# Minibinder design against a Cellvibrio MSP domain-containing protein

Target, an MSP domain-containing protein from Cellvibrio: MEGTNTAVVGIGVDKQGIPFLAAKEIIVAPGQKILFAGPDEFIVVFKKKKSPNRKIENPSKNGVVVISVPNQIFEQSEFVEEFRKNSEVRFSYGVIVNGKELDPDIIVRRR

Starting minibinder: QLFFFGVLTPKQILKFLFEFDIKDLFEKFSPKEIEKELKKRYSRTKTVLNFLLKNSDEKMQKEAKENLKKLEKEYEKLMEEVKKKAQ

Modelled complex:
């Protein structure tokens, strides 16, 4: 499929109120958008001050968070070495729902 | 851990954001609670599908439009069911 499409990640809450994700890791490309959608309001929080959109806390509006990955993300000084070394840049993040947190990853690779 | 890559389809979005656990919802909750939950799911699912209409390729836009129509039909049907249950 086309790498230009929005990657949609569903955030679920089980019967005990514990959040879960449809995918533990998501792989996206520069310029791609990531849409998180959940049953309640939530916060996407990037770890180690390392964020694809330079925002650490991303609170939802109407149960949705959109993260846009810059086209030139691999050329940014903070990510150049990781990309050279690993051919990818990894962003650890947490999703906080009802005071509970999951810690999945976003991996940015070229198509 | 993950080997399922790519974008969730509009059909999967409808399934995971709107249709999940509908039977449990109707079995375990009052008509007022069901109505509130369905309205919330509808608003969110519609928001996501509309976002895809504006921010995806033409093939994805077509699929999003088809599933928006399905969402409307399902929402109408379920809200009618809520009204009947409330009588």
């Amino acid at each position: 499929m086309e790498g230009t499409n929005t990657a949609v990640v569903g955030i679920g809450v089980d019967k005990q109120g514990i959040p879960f994700l449809a995918a533990k890791e998501i792989i996206v490309a520069p310029g791609q958008k990531i849409l998180f959608a959940g049953p309640d309001e939530f916060i996407v929080v990037f770890k180690k001050k390392k964020s694809p959109n330079r925002k650490i806390e991303n609170p939802s509006k109407n149960g949705v968070v959109v993260i846009s990955v810059p086209n030139q993300i691999f050329e940014q000084s903070e990510f150049v070495e990781e990309f050279r070394k690993n051919s990818e840049v990894r962003f650890s993040y947490g999703v906080i729902v009802n005071g509970k947190e999951l810690d999945p990853d976003i991996i940015v690779r070229r198509r | 851990q993950l080997f399922f890559f790519g974008v969730l389809t509009p059909k999967q979005i409808l399934k995971f954001l709107f249709e999940f656990d509908i039977k449990d919802l109707f079995e375990k909750f009052s008509p007022k609670e069901i109505e509130k939950e369905l309205k919330k799911r509808y608003s969110r699912t519609k928001t996501v599908l509309n976002f895809l209409l504006k921010n995806s390729d033409e093939k994805m836009q077509k699929e999003a439009k088809e599933n928006l129509k399905k969402l409307e039909k399902e929402y109408e049907k379920l809200m009618e069911e809520v009204k009947k249950k409330a009588q």

All structures and effects on binding described here are computed predictions, and none comes from an experiment.

1. Q1W/F51Q makes the modelled interface deteriorate sharply against the reference (the best design so far, here the starting one). Binder Phe51, in helix 3, rests against target Thr6, Lys33, Leu35 and Val66, while binder Gln1 has no stable contact. The variant cannot be placed on the target with confidence, so its contacts are unknown. A polar glutamine probably suits this largely nonpolar patch less well than an aromatic ring, though Q1W may also contribute.

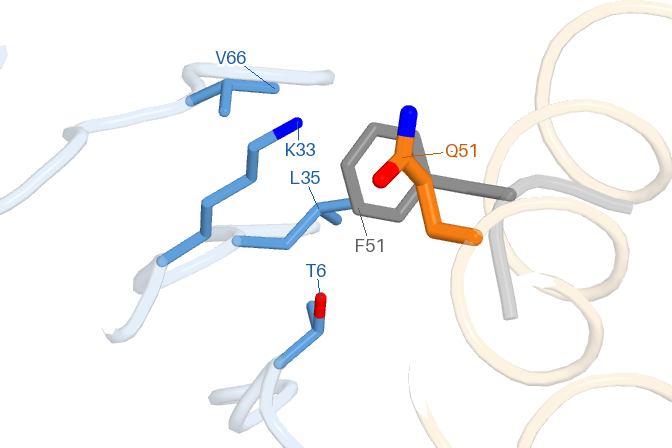
F51Q beside target Thr6, Lys33, Leu35 and Val66, with the old side chain in gray, the new one in orange and target residues in blue. Dashes in these pictures mark polar contacts in a single prediction; the text goes by what most predictions agree on, which may be fewer bonds.

2. K28Y/N55T is computed to be unfavorable. Binder Lys28, in helix 2, makes no lasting contact, whereas Asn55, in helix 3, hydrogen-bonds through its backbone to target Thr6 and lies against target Lys33. No reliable pose emerges for the variant. Threonine branches at its beta carbon and may disturb the end of the helix, but the two changes cannot be judged separately.

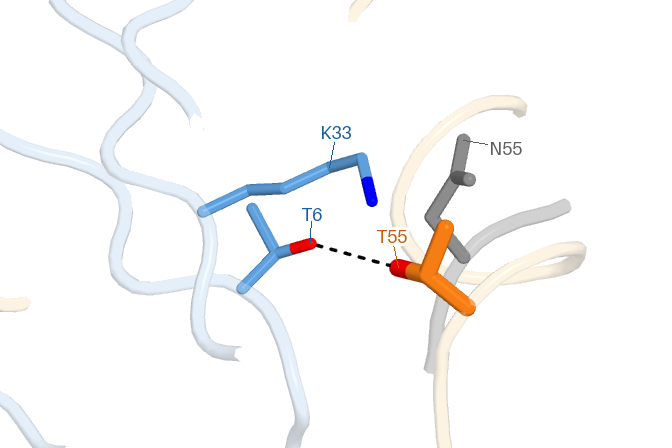
N55T with target Thr6 and Lys33.

3. With F5Y/D57E, the modelled interface deteriorates greatly. In the reference, binder Phe5 sits in the strand without a steady partner, and the backbone of binder Asp57, in the loop between helices 3 and 4, hydrogen-bonds to target Asn5. The variant's placement is uncertain. Both changes are chemically mild, and the known contacts do not explain so large an effect.

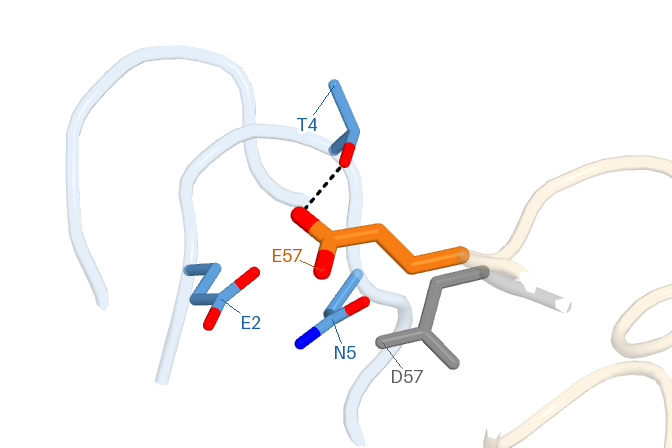
D57E with target Glu2, Thr4 and Asn5.

4. L8A/D57E is computed to be strongly unfavorable. Binder Leu8, in the loop after the strand, leans on target Val8, and alanine may be too short to keep that hydrophobic contact. There is no dependable pose in which to check this. Since D57E also appears in variant 3, it could account for some or all of the loss in both.

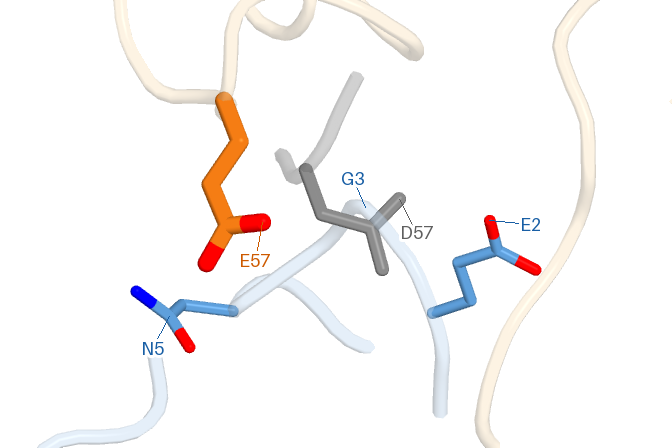
D57E near target Glu2, Gly3 and Asn5.

5. D24E/V48Y causes a large deterioration of the modelled interface. Binder Asp24, in helix 2, has no regular contact, while Val48, in helix 3, fits against target Val8 and Leu35. The variant finds no convincing position on the target. A bulky tyrosine could crowd a site that accommodates valine, although its effect is not isolated from that of D24E.

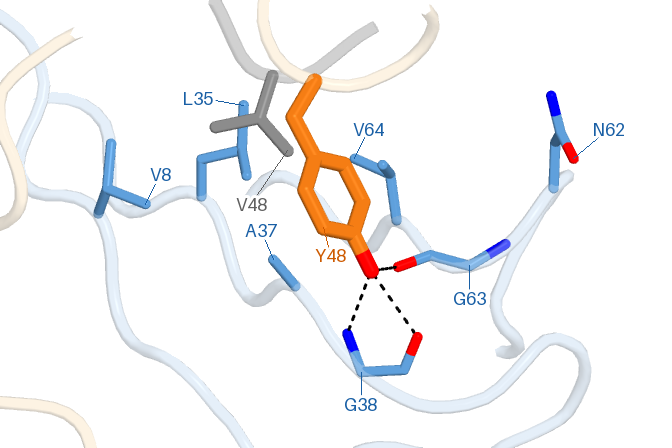
V48Y among target residues including Val8, Leu35, Ala37 and Val64.

6. For D57S/M60R, the computed effect is highly unfavorable. Both binder positions meet target Asn5 in the reference: Asp57 by its backbone hydrogen bond, and Met60, in helix 4, by packing. The variant's own contacts cannot be assigned reliably. Removing a negative charge and adding a positive one nearby may upset the way this loop and helix approach the target's N-terminal segment.

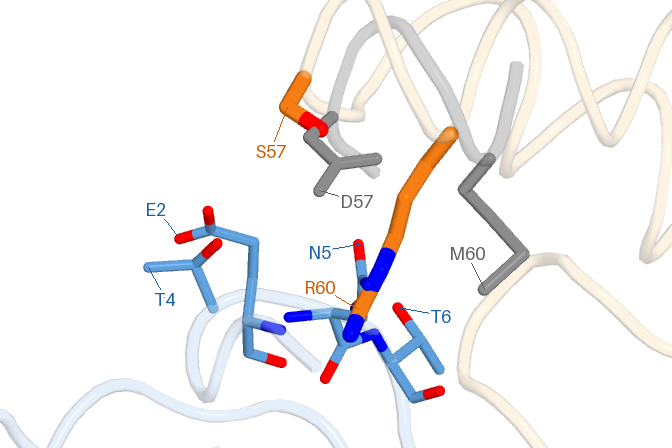
D57S/M60R laid onto the earlier design's pose, with target Glu2, Thr4, Asn5 and Thr6.

7. R44I/D57H makes the modelled interface deteriorate severely. Binder Arg44, in helix 3, hydrogen-bonds to the backbone of target Gly38 and Pro39 and lies against that glycine. An isoleucine side chain cannot donate such bonds, which may be why the variant has no trustworthy pose. The change at binder position 57 is another possible cause.

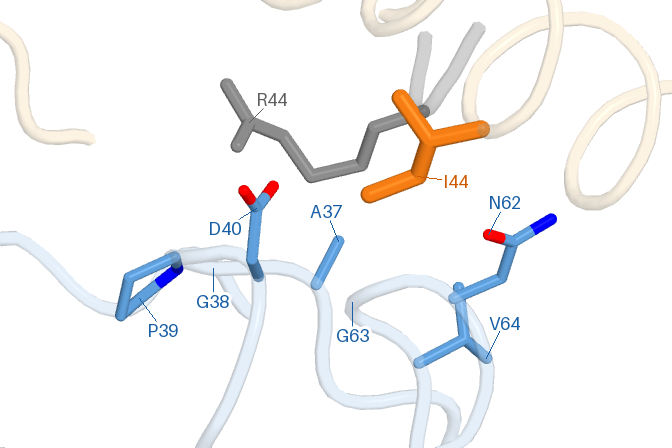
R44I with nearby target residues including Gly38, Pro39, Asp40 and Asn62.

8. D24E/D57Q is computed to be unfavorable, and the starting design remains the reference. Of the two binder residues, only Asp57 has a steady contact, its backbone bond to target Asn5, and the variant cannot be docked with confidence. Glutamine has the same backbone atoms, so any preference for aspartate may reflect its influence on the loop's shape. A cost from D24E is not excluded.

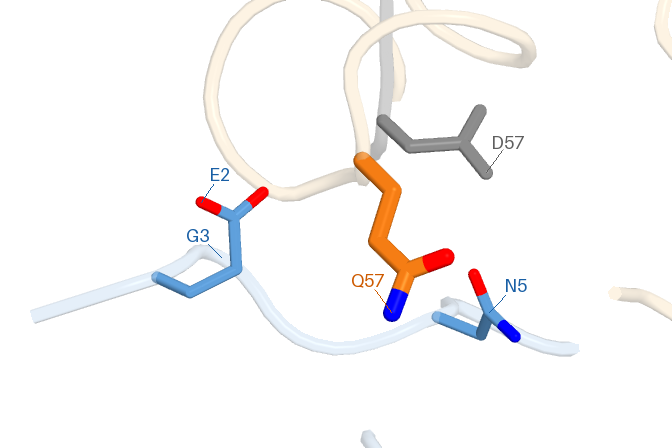
D57Q beside target Glu2, Gly3 and Asn5.

9. With Q1H/G6M, the modelled interface improves, and the variant becomes the reference. Binder His1, like the glutamine before it, has no stable contact. In the binder's strand, Met6 grazes target Ala22, where glycine had no steady partner. The pose shifts, and binder Val7 comes to rest on target Val8. Replacing a flexible glycine may steady the strand, but the small gain in contacts does not show which change is responsible.

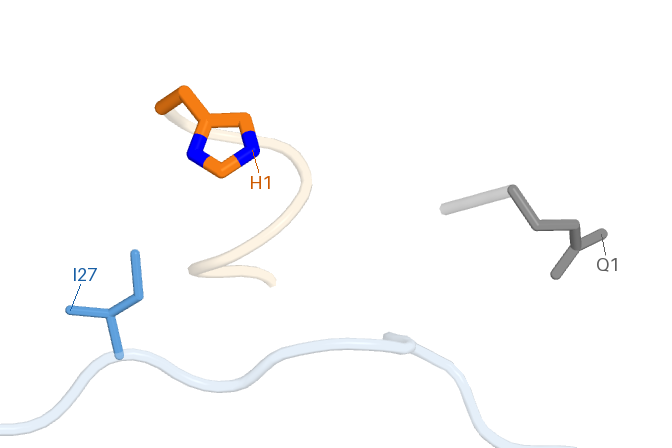
Q1H near target Ile27, with the old binder laid onto the new pose.

10. M60Q is computed to be favorable and is carried forward. In the current reference, binder Met60 only brushes target Asn5. Gln60 lies against target Asn5 and Thr6 and hydrogen-bonds to the backbone of Thr6. The pose shifts again: binder Phe4 meets target Phe20, and binder Ser43 and Thr47 gain hydrogen bonds to target Asn62, while binder Val7 and Ile13 lose packing around target Val8. As the only change, M60Q earns the credit, plausibly because an amide suits this polar segment better than a thioether of similar length.

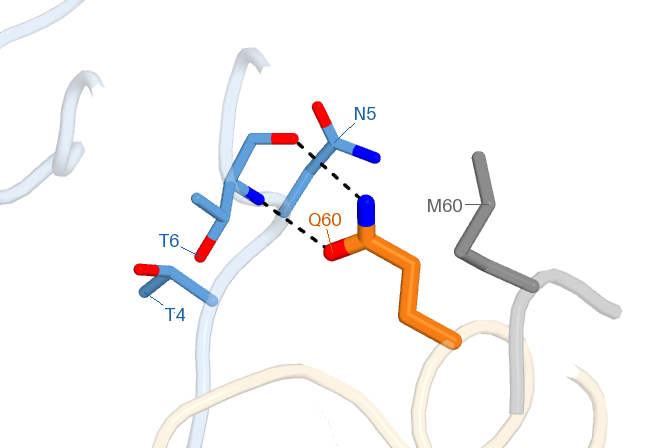
M60Q with target Thr4, Asn5 and Thr6.

11. R44N/F51I brings a steep deterioration of the modelled interface. In the reference, binder Arg44 bonds to the backbone of target Gly38 and Pro39 and also reaches target Asn62 and Gly63, while binder Phe51 covers target Lys33, Leu35 and Val66. The variant has no credible pose. Asparagine probably lacks the reach of arginine, and isoleucine the broad face of phenylalanine, so either change could loosen helix 3.

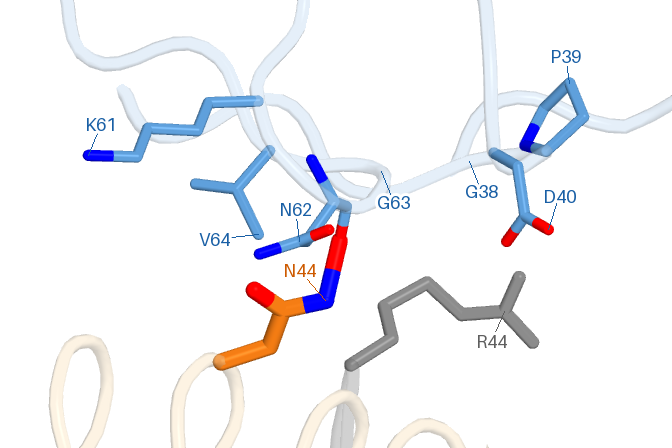
R44N among target residues including Gly38, Pro39, Asn62 and Gly63.

12. D57N/Q60R is computed to be very unfavorable. Binder Asp57 now pairs backbone to backbone with target Thr4, whereas Asn57 only skims target Thr4 and Asn5. Binder Arg60 loses the glutamine's bond to the target Thr6 backbone and makes just glancing contact with Thr6 and Val8. Some packing is gained elsewhere, but binder Arg44 loses its bond to target Pro39. Arginine may be too long for position 60, which would also fit variant 6.

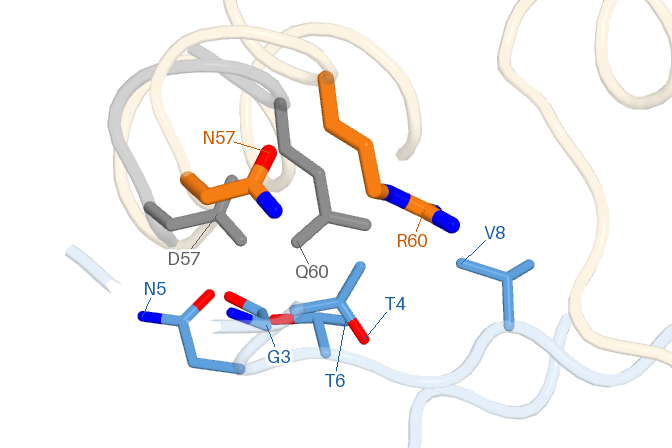
D57N/Q60R with target Gly3, Thr4, Asn5, Thr6 and Val8.

13. Under D57E/Q60E, the modelled interface deteriorates markedly. Binder Glu57 gives up the backbone pairing with target Thr4 and scarcely reaches target Gly3. Binder Glu60 bonds to target Thr4 instead of engaging Asn5 and Thr6. Farther away, binder Leu8 and Phe16 lose their packing on target Gly10. Glutamate cannot donate a hydrogen bond as glutamine does, and two nearby carboxylates may repel, either of which could displace this region.

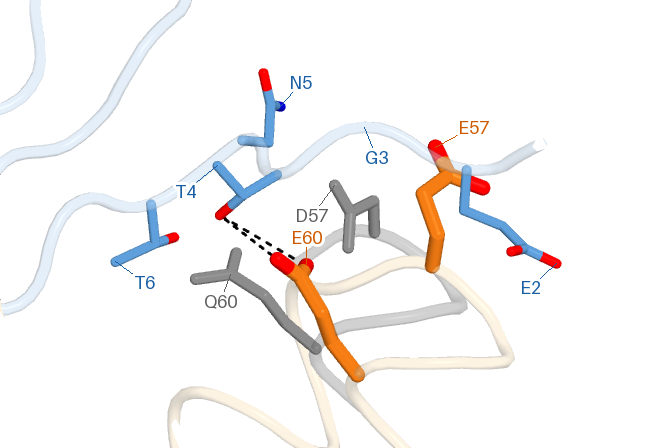
D57E/Q60E along the target segment from Glu2 to Thr6.

14. F3I/F5I improves the modelled interface, and both changes enter the reference. In the binder's strand, Phe3 lies on target Gly12, Val13 and Phe20, whereas Ile3 meets Val97, Lys100, Glu101 and Leu102. Binder Ile5 keeps the contacts that Phe5 now makes with target Ile11 and Pro104, and exchanges Leu21 for Val95 and Leu102. Its backbone pairing moves from target Phe20 and Ala22 to Ala23. Binder His1 and Leu2 gain bonds to the target Asp14 backbone, although binder Ser43 and Thr47 lose bonds to target Asn62. Isoleucine favors strand geometry and may fit better among these aliphatic side chains.

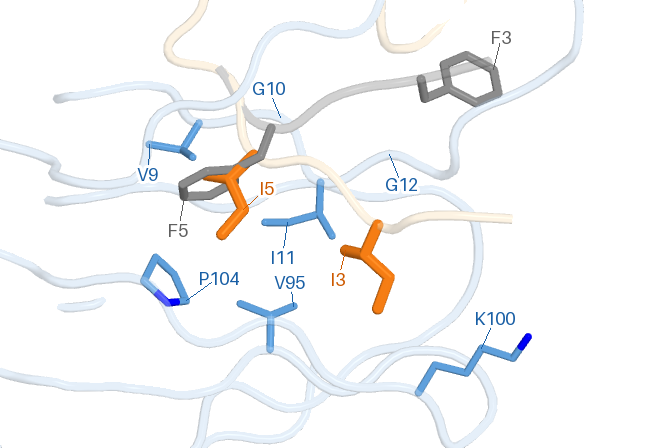
F3I/F5I with target residues including Ile11, Val95, Lys100 and Pro104.

15. L2H/T47L is computed to be favorable and becomes the new reference. Binder His2 keeps the backbone pairing that leucine makes with target Asp14. In binder helix 3, Thr47 only grazes target Asn62 and Val64, while Leu47 settles against both. Binder Arg44 also gains a salt bridge to target Asp40, and binder Ile5 trades target Ile11 for Ile26, though binder His1 and Ser43 lose hydrogen bonds. Fuller packing by leucine is a plausible explanation, but neither change is tested alone.

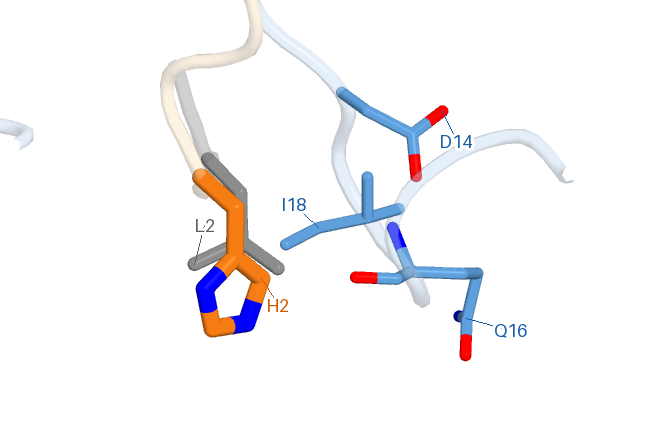
L2H beside target Asp14, Gln16 and Ile18.

16. With F18L/E76K, the modelled interface deteriorates sharply. Neither binder position, 18 in helix 1 or 76 in helix 4, has a steady target contact before or after, so direct contacts do not explain the result. Elsewhere, binder Ile5 moves off target Ala23 and Ile26 toward Val95, and binder Ile13 leaves target Val8. The changes may act indirectly, through the binder's own fold or charge.

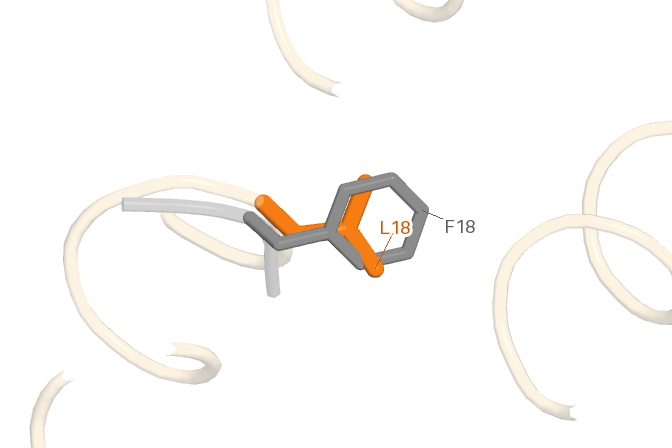
F18L, with no target residue close enough to be drawn.

17. The computed effect of K40H/S56V is strongly unfavorable. Binder Lys40, in helix 3, forms a salt bridge with target Asp40, and binder Ser56, in the loop after that helix, hydrogen-bonds to target Thr6. The variant cannot be positioned reliably. Histidine is shorter than lysine and mostly neutral, and valine has no hydroxyl, so polar links at both ends of the helix may be lost.

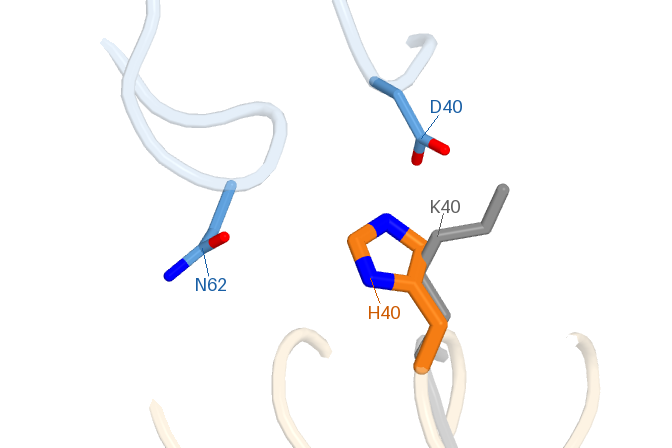
K40H with target Asp40 and Asn62.

18. V48L/D57Y leads to a large deterioration of the modelled interface. In the reference, binder Val48 touches target Leu35, and binder Asp57 pairs with the backbone of target Thr4. No well-defined pose is found for the variant. Together with variant 5, this suggests limited room at position 48, but a bulky tyrosine in the loop could equally be responsible.

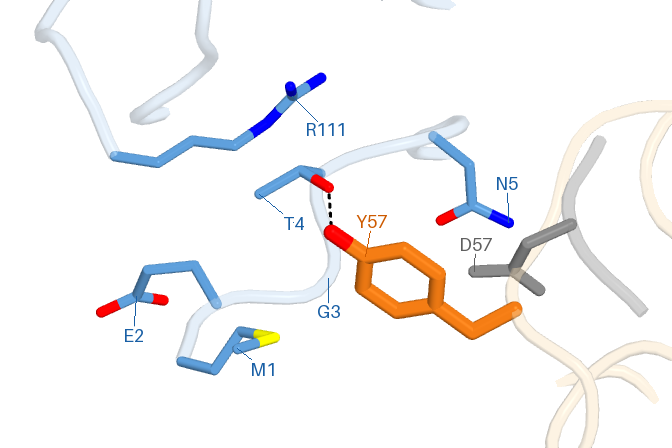
D57Y near target residues including Glu2, Gly3, Thr4, Asn5 and Arg111.

19. F16L/R44V is computed to be highly unfavorable, leaving the reference unchanged. Binder Phe16, in helix 1, lies over target Gly10 and Ile11, whereas Leu16 holds no steady contact. Binder Val44 only brushes target Asn62 and Gly63, without the arginine's bond to the target Gly38 backbone or its salt bridge to Asp40. Binder His1, Ile3 and Phe4 also lose some packing. Both smaller side chains appear to fall short of their partners, and their separate costs are unknown.

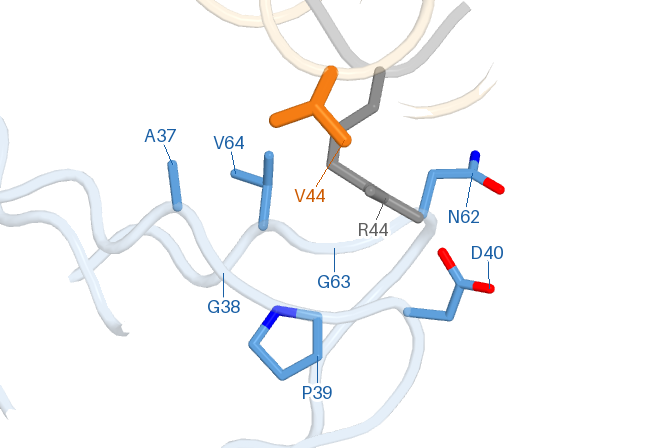
R44V with target residues including Gly38, Asp40, Asn62 and Gly63.

The best design is variant 15, which carries Q1H/L2H/F3I/F5I/G6M/T47L/M60Q. Its modelled interface is greatly improved over the starting one and is predicted with confidence.

Final minibinder: HHIFIMVLTPKQILKFLFEFDIKDLFEKFSPKEIEKELKKRYSRTKLVLNFLLKNSDEKQQKEAKENLKKLEKEYEKLMEEVKKKAQ

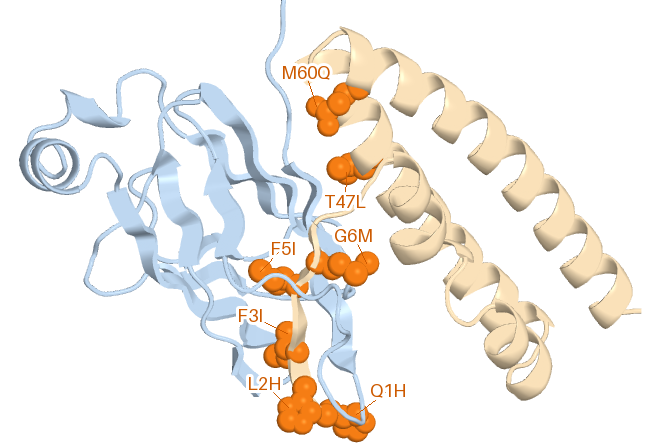
The whole final complex, with the target in pale blue, the binder in pale orange and the side chains that differ from the start as orange spheres.

The predictions favor a binder whose N-terminal strand and adjoining loop pair with the target's backbone, through binder His2, Phe4, Ile5, Met6 and Leu8. Isoleucines at binder positions 3 and 5, taken together, are preferred to phenylalanines, and reach a largely hydrophobic surface that includes target Val9, Ile26, Val97 and Leu102. Beside the strand, the aromatic ring of binder Phe16 covers target Gly10 and Ile11.

Along binder helix 3, the predictions favor long, positively charged side chains at 40 and 44 facing target Asp40, with Arg44 also bonding to the target backbone. Nonpolar residues follow: leucine at 47 against target Val64, a compact valine at 48 against Leu35, and phenylalanine at 51 over Lys33, Leu35 and Val66. The target's polar stretch from Thr4 to Thr6 is met by binder Ser56, Asp57 and Gln60, of which the neutral amide at 60 has the most direct support.

The predictions argue against shortening binder residues 8, 16, 40 or 44, enlarging 48, removing the ring at 51, placing a charge at 60 or replacing Asp57. Each of these cautions comes from paired changes, so the share of any single position remains an inference.